# Fitting an antibody to a greasy patch beside a charged loop

An exposed hydrophobic patch next to a charged loop poses two chemical problems at once. A binder has to shield the greasy side chains from water while leaving nearby charges either solvated or paired. The site here, on a DUF2922 domain-containing protein from Periweissella, set leucines, isoleucines and a phenylalanine beside a lysine-rich loop.

The target sequence: MLVKKLLLQFKNEKNTINTLVLKDVLEPIDPAKVQAAMNVIAQSNIFVDKNGKKKYVTPLAAKVVNTEDNSVFDLRQK

The starting antibody Fv: VH: EVQLQESGPSLVKPSQTLSLTCSVTGDSIGKSVNNWIRKFPGNKLEYMGYIAVINLDYYNPSLKSRISITRDTSKNQYYLQLNSVTTEDTATYYCARQEPDRLLKYWGQGTTLTVSS VL: DVLMTQTPLSLPVSLGDQASISCRSSQSLVGSDGNRYREWYLQKPGQSPKLLIYKLSNRASGVPDRFSGSGSGTDFTLKISRVEAEDLGVYYCFQFLSSPFTFGAGTKLELK

The two are predicted to dock like this:
């Protein structure tokens, strides 16, 4: 099954949610590998914003999102 | 022990794309934070960016439109690509590996790149 | 961006002198965990940079105890109690707390 985007949700140091978006994800998603990667990210201290707050502190969820654009009209030609 | 080695061209013409490789031995890059840093003539250091687990990347905003950092965990290598170079990109380029405490503990020897007509 | 202002830019010394290099950041570099993520690197001629001090005052492995780090949230100092010939080179402060990560301009420690 093809997967378009994988969203990894974390609680950040500001106690709100940061979402890490992986585009063009293919192949079946292995939940154990995803959680292992999120744990590695959460244990690292390098992922900070411009104010020095950690962006990925507590793993919360991982979900697949597929997005479609259905054109209503396009005025660039005819 | 972990060792890093930069490789790539020593001379590139303006407007071309610079491509460098960091080869790592002694440990996997799969779970590490893998960094690029450069030193300009005059000894100024600039942190360029990293690539980490699940290809999580970061680029210094000063370079964002021109820089790409990628990796190949099967070859234990990561790569720097810098587009549209100018003479201001003349520098010594280093790869460096992050330890968990935000330490740039392991550095490559550096590779000097000159951008000249 | 965090500006790292290093002083002096050039520090001529005689062997055996004490040396002091200062770094001031444009904002506090104390992490939410209380840690002070400030580092000092030395680049000797012909070599890659080497970590000397991390988390403000911790010496990296193999660094002699004549090197010490200290400071506050915005001001920090590297001291060398007795300069030896192997200490010559360019010293950089570095902040790794707030993105983008930034270095000071460097201090060249050189013989008079």
């Amino acid at each position: 099954m093809l997967v378009k985007k994988l969203l990894l949700q974390f609680k950040n140091e500001k106690n709100t949610i940061n979402t890490l978006v992986l585009k063009d994800v293919l192949e079946p998603i292995d939940p154990a590998k995803v959680q292992a990667a999120m744990n590695v990210i959460a244990q690292s201290n390098i992922f900070v914003d411009k104010n020095g707050k950690k962006k990925y502190v507590t793993p919360l969820a991982a979900k697949v999102v597929n997005t479609e654009d259905n054109s209503v009209f396009d005025l660039r030609q005819k | 022990e972990v060792q890093l080695q930069e490789s790539g061209p020593s001379l590139v013409k303006p407007s071309q794309t610079l491509s460098l490789t960091c080869s790592v031995t002694g440990d996997s890059i799969g779970k590490s934070v893998n960094n690029w840093i450069r030193k300009f003539p005059g000894n100024k250091l600039e942190y360029m960016g990293y690539i980490a687990v699940i290809n999580l990347d970061y680029y210094n905003p000063s370079l964002k439109s021109r820089i790409s950092i990628t990796r190949d965990t099967s070859k234990n290598q990561y790569y720097l690509q810098l587009n549209s170079v100018t003479t201001e990109d003349t520098a010594t380029y280093y790869c460096a590996r992050q330890e968990p405490d935000r330490l740039l503990k392991y550095w490559g020897q550096g590779t000097t790149l000159t951008v000249s007509s | 961006d965090v500006l790292m202002t290093q002083t002096p830019l050039s520090l001529p010394v005689s062997l055996g002198d004490q040396a002091s290099i200062s770094c001031r950041s444009s904002q506090s570099l104390v992490g939410s965990d209380g840690n002070r993520y400030r580092e000092w690197y030395l680049q000797k001629p012909g070599q890659s940079p080497k970590l000397l001090i991390y988390k403000l005052s911790n010496r990296a492995s193999g660094v002699p105890d004549r090197f010490s780090g200290s400071g506050s949230g915005t001001d920090f100092t590297l001291k060398i109690s007795r300069v030896e010939a192997e200490d010559l080179g360019v010293y950089y402060c570095f902040q790794f707390l707030s993105s983008p990560f930034t270095f000071g301009a460097g201090t060249k420690l050189e013989l008079k």

All structures and outcomes described here were computed, not measured. Binder residues are labelled heavy or light and numbered sequentially along each chain, not by an antibody convention. Each round made substitutions in the running best, initially the starting design.

## Round 1: heavy L56N and light S99T

Relative to the running best, heavy L56N with light S99T was predicted to bind worse. Heavy L56, in CDR-H2, had rested against target L20, I41 and F47, while light S99, in CDR-L3, had no stable partner. The variant could not be placed reliably, but a polar amide plausibly suited that greasy patch less than leucine. Neither substitution was kept.

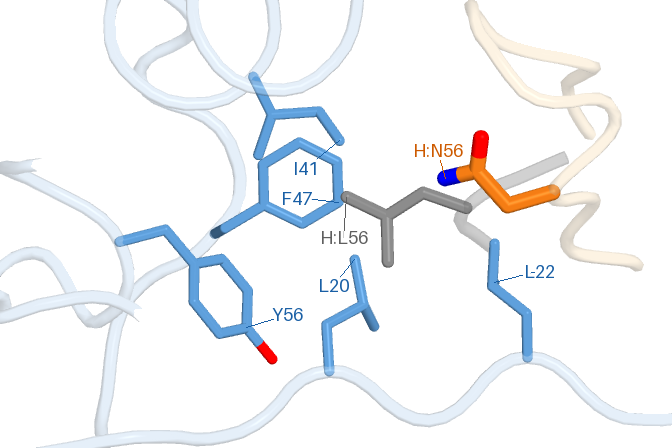
Heavy L56N is shown with target L20, L22, I41 and F47, with the old side chain gray, the new one orange and the target's residues blue. Here and below, any dashes link polar atoms that lie close in one sampled model; the text counts only contacts that most of the models share.

## Round 2: light V30P and light S99R

With light V30P and light S99R included, the binder was expected to outbind the running best by a wide margin. Neither position had held a steady contact, and now the CDR-L1 proline only grazed target N51 and the arginine target I46.

The pose shifted, however. Salt bridges formed from light D33 to target K53 and from light R36 to target E13, although light R36 also approached the like charge of target K53. Heavy Y50 left target F47, and light S32 lost its hydrogen bond to target E13. The benefit may have come indirectly, through better charge pairing. Both substitutions were carried forward.

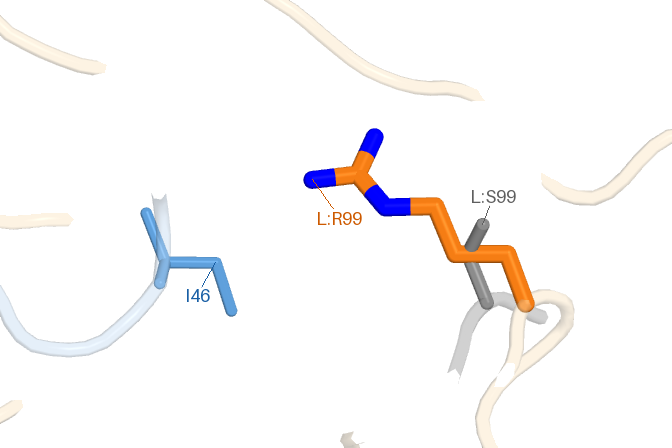
Light S99R is shown beside target I46, with the old binder laid onto the new pose.

## Round 3: light R36M and light L97F

This variant carried light R36M and light L97F; predicted affinity fell sharply against the running best. Uncharged methionine gave up the CDR-L1 salt bridge to target E13. In CDR-L3, phenylalanine pressed on target V48 and G52, which leucine had only skimmed, and light Y37 moved its hydrogen bond from the backbone of target G52 to that of N45. Either the lost charge or the rearrangement could have been responsible, and the pair was dropped.

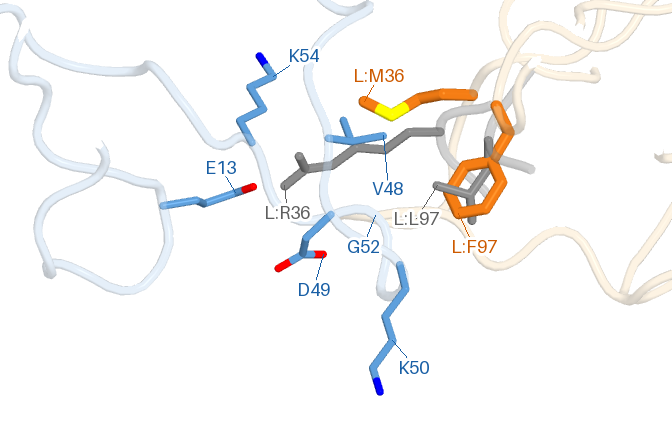
Light L97F and light R36M are shown with target E13, V48, G52 and K54.

## Round 4: heavy L56M and light R36H

On this prediction, heavy L56M with light R36H made binding weaker. Methionine retained leucine's partners, target L20, I41 and F47, whereas histidine lost hold of target E13. The salt bridge from light D33 to target K53 also broke, though light S32 regained its hydrogen bond to target E13. Lost charge pairing seemed the likelier cause, and the running best stood.

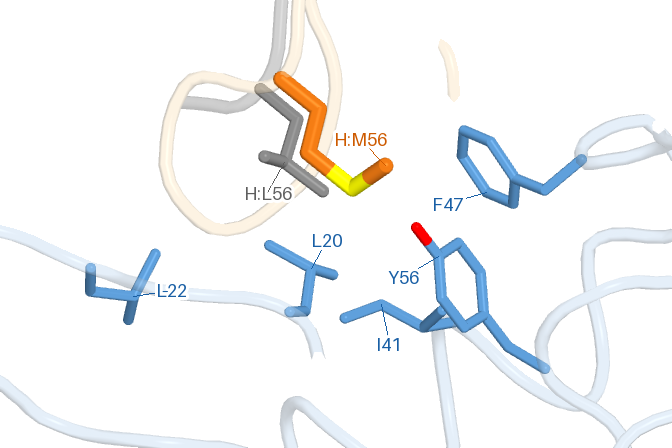
Heavy L56M is shown among target L20, L22, I41 and F47.

## Round 5: heavy P100V and light R36D

Here's what heavy P100V and light R36D did: they greatly lowered modelled affinity. Heavy P100, in CDR-H3, had only brushed target Q43. No dependable pose emerged, but aspartate could have repelled target E13 where arginine had attracted it, and removing proline could have loosened CDR-H3. Both were discarded.

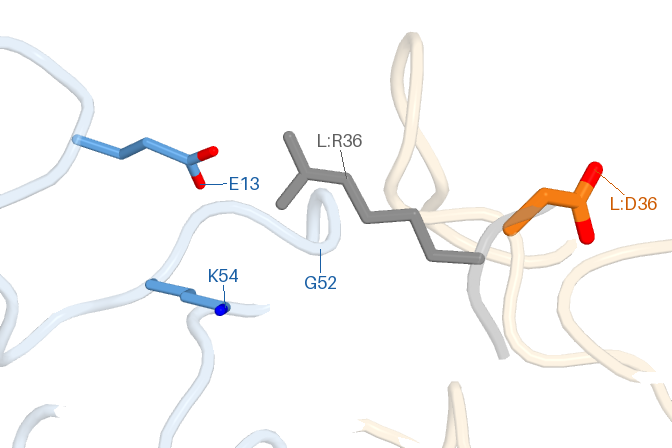
Light R36D is shown near target E13, G52 and K54, with the variant laid onto the earlier design's pose.

## Round 6: heavy V33I and light F101L

The computed affinity of the heavy V33I and light F101L variant came out about even with the running best. In CDR-H1, valine had touched target I46, and the larger isoleucine reached S44 and F47 too. Light position 101, in CDR-L3, stayed at the edge of target I46. The extra packing brought no evident net benefit, and the pair was not adopted.

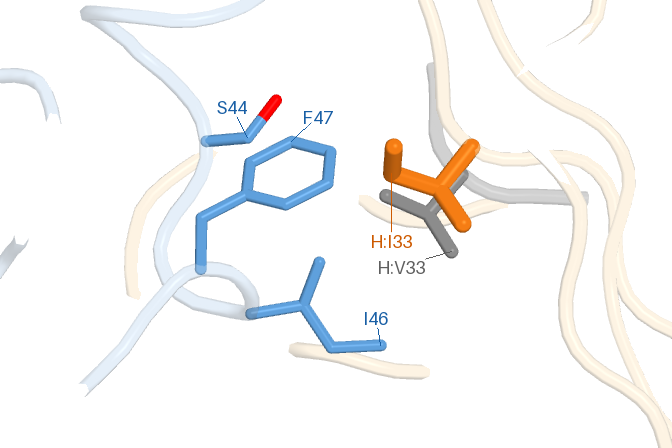
Heavy V33I is shown with target S44, I46 and F47.

## Round 7: heavy Y50F and heavy L56S

Relative to the running best, heavy Y50F with heavy L56S was predicted to bind far worse. These CDR-H2 substitutions removed a hydroxyl from the ring against target I46 and replaced the leucine covering target L20, I41 and F47 with a small polar residue. Lost hydrophobic burial was a reasonable explanation, though there was no trustworthy pose to check. Neither was retained.

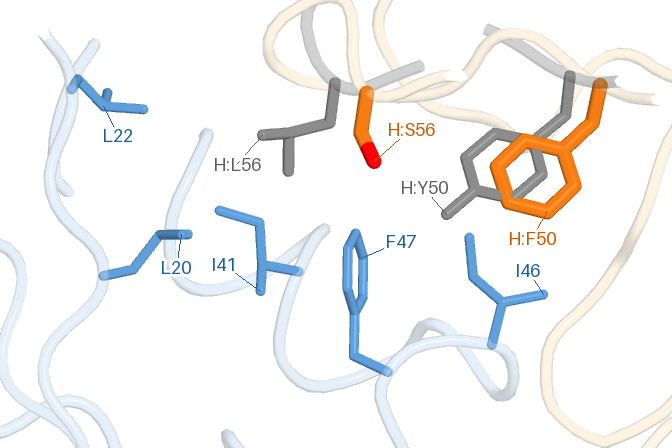
Heavy L56S and heavy Y50F are shown with target L20, I41, I46 and F47.

## Round 8: light Y37L and light R99Q

With light Y37L and light R99Q included, the binder was expected to underperform the running best. Leucine preserved the CDR-L1 tyrosine's packing against target V48 and G52 but lacked a hydroxyl to bond with the G52 backbone. Glutamine lost arginine's faint touch on target I46. The missing hydrogen bond may have mattered more, but it was not tested alone. The pair was set aside.

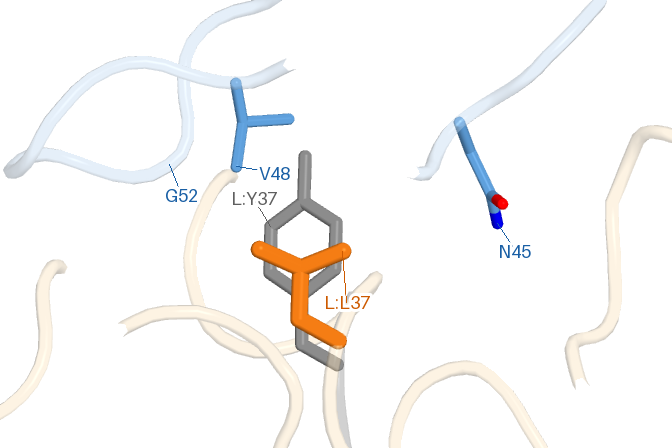
Light Y37L is shown with target N45, V48 and G52.

## Round 9: heavy K31Q and heavy L56S

This variant carried heavy K31Q and heavy L56S; predicted affinity decreased relative to the running best. Glutamine in CDR-H1 settled against target V40, which lysine had hardly reached. Serine kept target F47 but let go of L20 and I41. New contacts elsewhere, including heavy I54 with target L20, apparently could not make up for the leucine, and neither substitution was kept.

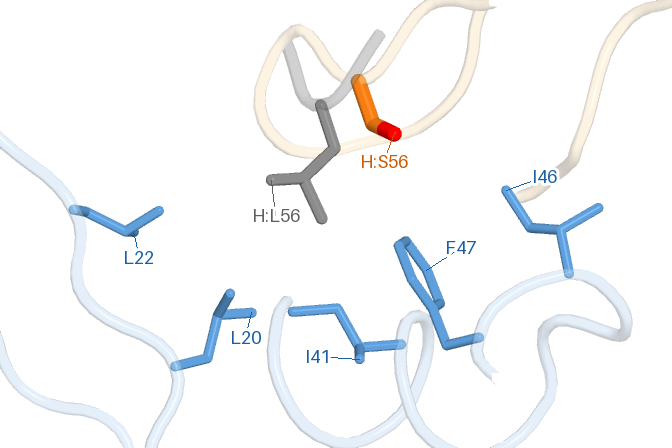
Heavy L56S is shown with target L20, L22, I41 and F47.

## Round 10: heavy V53S and heavy I54H

On this prediction, heavy V53S with heavy I54H made binding much weaker. In CDR-H2, the valine had nestled against the target helix at A37, V40 and I41, and the isoleucine against target strand residue L22. The variant's placement was uncertain, but more polar side chains would likely pay to shed water here and get little back. The running best was unchanged.

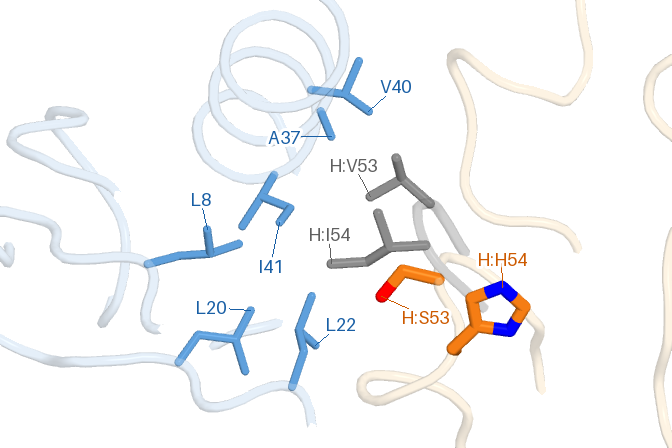
Heavy V53S and heavy I54H are shown near target L22, A37, V40 and I41, with the variant laid onto the earlier design's pose.

## Round 11: heavy V33R and heavy E99N

Here's what heavy V33R and heavy E99N did: they cut modelled affinity steeply. A long, charged arginine replaced the valine against target I46, while CDR-H3 lost an acid that had skimmed target N45. Crowding or burial of charge may explain why no convincing pose was found. The pair was dropped.

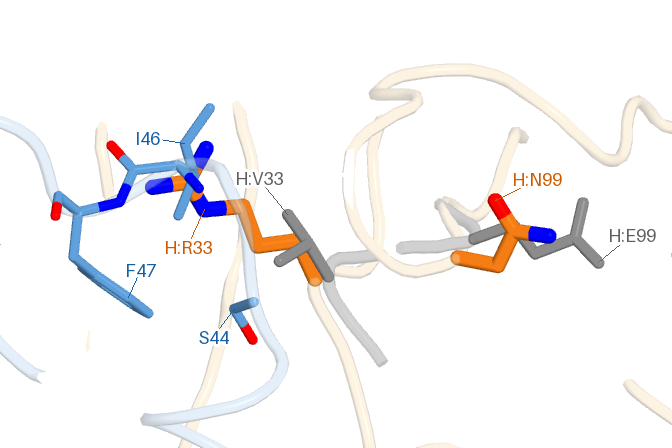
Heavy V33R and heavy E99N are shown near target S44, I46 and F47, with the variant laid onto the earlier design's pose.

## Round 12: heavy V33H and heavy D101Q

The computed affinity of the heavy V33H and heavy D101Q variant came out far behind the running best. Heavy D101 had only grazed target N45 and K54, and again the complex could not be modelled reliably. Together with rounds 6 and 11, this suggested that target I46 favored an aliphatic neighbor at heavy position 33, although each test included another change. Neither substitution survived.

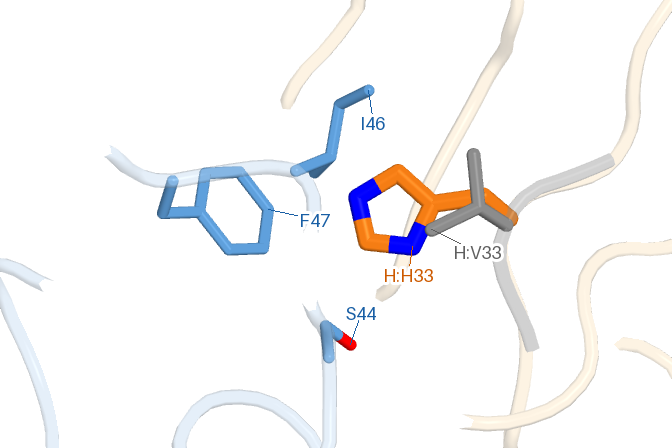
Heavy V33H is shown near target S44, I46 and F47, with the variant laid onto the earlier design's pose.

## Round 13: heavy I54L and light G34A

Relative to the running best, heavy I54L with light G34A was predicted to bind better. Leucine kept isoleucine's contact with target L22 and added A37, perhaps because its different branching fitted between strand and helix. Alanine lightly touched target N51, where glycine had no steady partner, and may have stiffened CDR-L1. Both joined the running best.

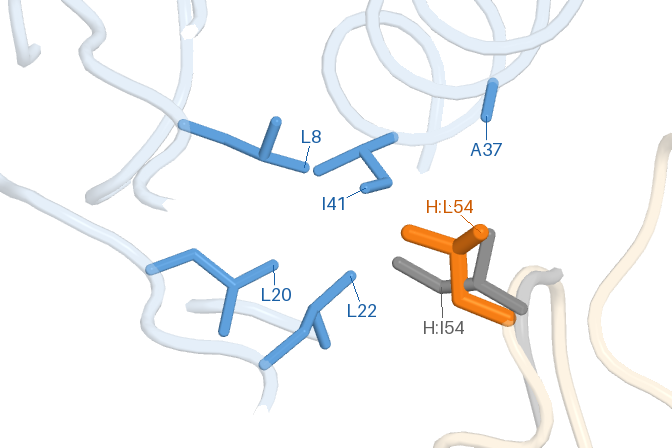
Heavy I54L is shown with target L20, L22, A37 and I41.

## Round 14: heavy A52L and heavy D57T

With heavy A52L and heavy D57T included, the binder was expected to outbind the running best. In CDR-H2, leucine lay against target F47, which alanine had scarcely reached, while heavy L56 withdrew from it. Heavy position 57 had no stable contact before or after. Among other adjustments, heavy D101 gained a hydrogen bond to target N45. Better filling around target F47 was a plausible cause, though neither substitution was isolated. Both were carried forward.

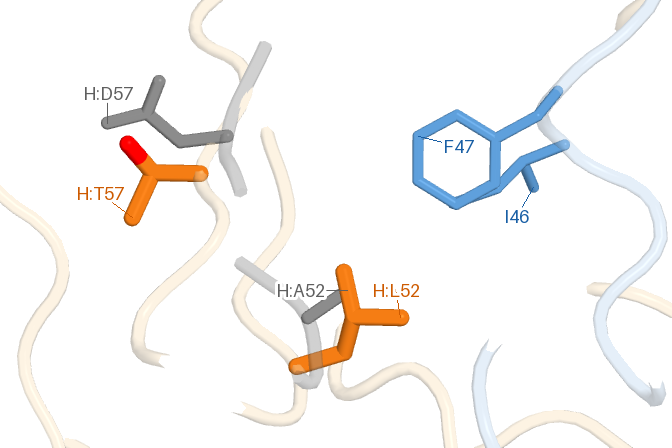
Heavy A52L and heavy D57T are shown with target I46 and F47.

## Round 15: light R36D and light F101L

This variant carried light R36D and light F101L; predicted affinity dropped below the running best. The salt bridges from light R36 to target E13 and light D33 to target K53 disappeared, although light N35 picked up a hydrogen bond to target E13. Leucine lost phenylalanine's marginal touch on target I46. Since light F101L had belonged to a neutral pair in round 6, the charge reversal was the stronger suspect. Neither was adopted.

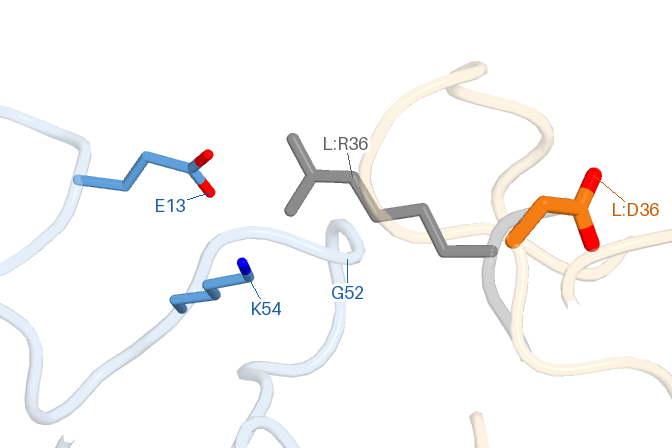
Light R36D is shown with target E13, G52 and K54.

## Round 16: heavy G30N and heavy R102Y

On this prediction, heavy G30N with heavy R102Y left binding about the same. Heavy position 30 still just brushed target V40, and heavy position 102 still lacked a steady partner, which may explain the tolerance. Heavy D101 lost its hydrogen bond to target N45 without an evident net cost. The pair was not kept.

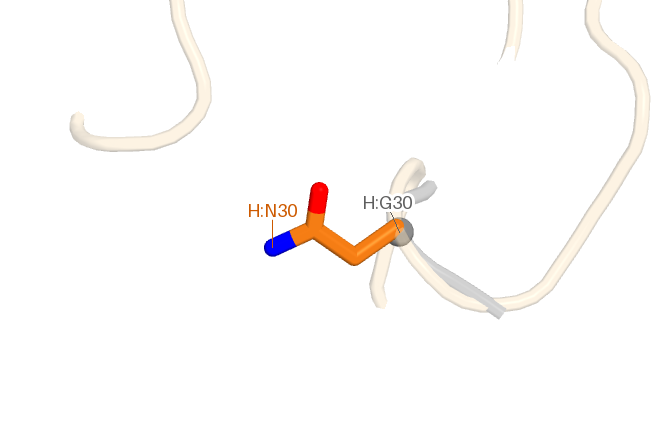
Heavy G30N is shown with no target residue close enough to draw.

## The final design

The overall best came from round 14 and was predicted to bind far better than the start, with a confidently modelled interface. It carried heavy A52L, I54L and D57T, and light V30P, G34A and S99R.

Its sequence: VH: EVQLQESGPSLVKPSQTLSLTCSVTGDSIGKSVNNWIRKFPGNKLEYMGYILVLNLTYYNPSLKSRISITRDTSKNQYYLQLNSVTTEDTATYYCARQEPDRLLKYWGQGTTLTVSS VL: DVLMTQTPLSLPVSLGDQASISCRSSQSLPGSDANRYREWYLQKPGQSPKLLIYKLSNRASGVPDRFSGSGSGTDFTLKISRVEAEDLGVYYCFQFLSRPFTFGAGTKLELK

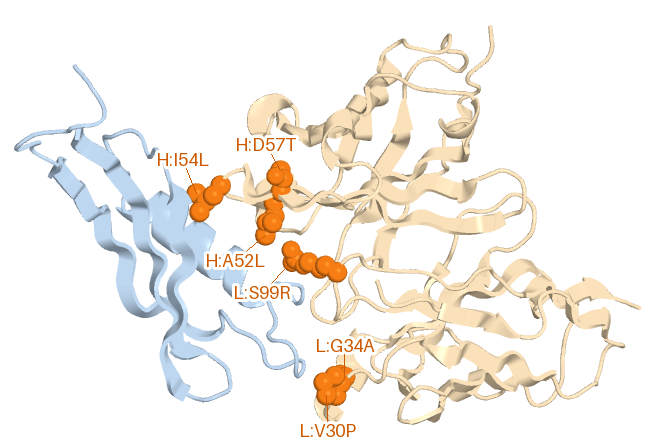
The final complex is shown with the target pale blue, the binder pale orange and the side chains that differ from the start as orange spheres.

## What this target wants from a binder

On the heavy chain, the predictions favored aliphatic side chains: L52 against target F47, V53 against the helix, L54 against target L22 and A37, and L56 against target L20 and I41. Heavy V33, Y50 and L103 gave target I46 hydrophobic company.

On the light chain, they favored complementary charges and backbone hydrogen bonds. Positive light R36 paired with target E13 and negative light D33 with target K53, while light Y37 and R99 bonded to the target backbone at G52 and I46, respectively.

Because substitutions came in pairs, these preferences remained inferences. The predictions argued against polar or charged residues at heavy positions 33, 53, 54 and 56, against removing or reversing the charge of light R36, and, more tentatively, against giving up the hydroxyl of light Y37.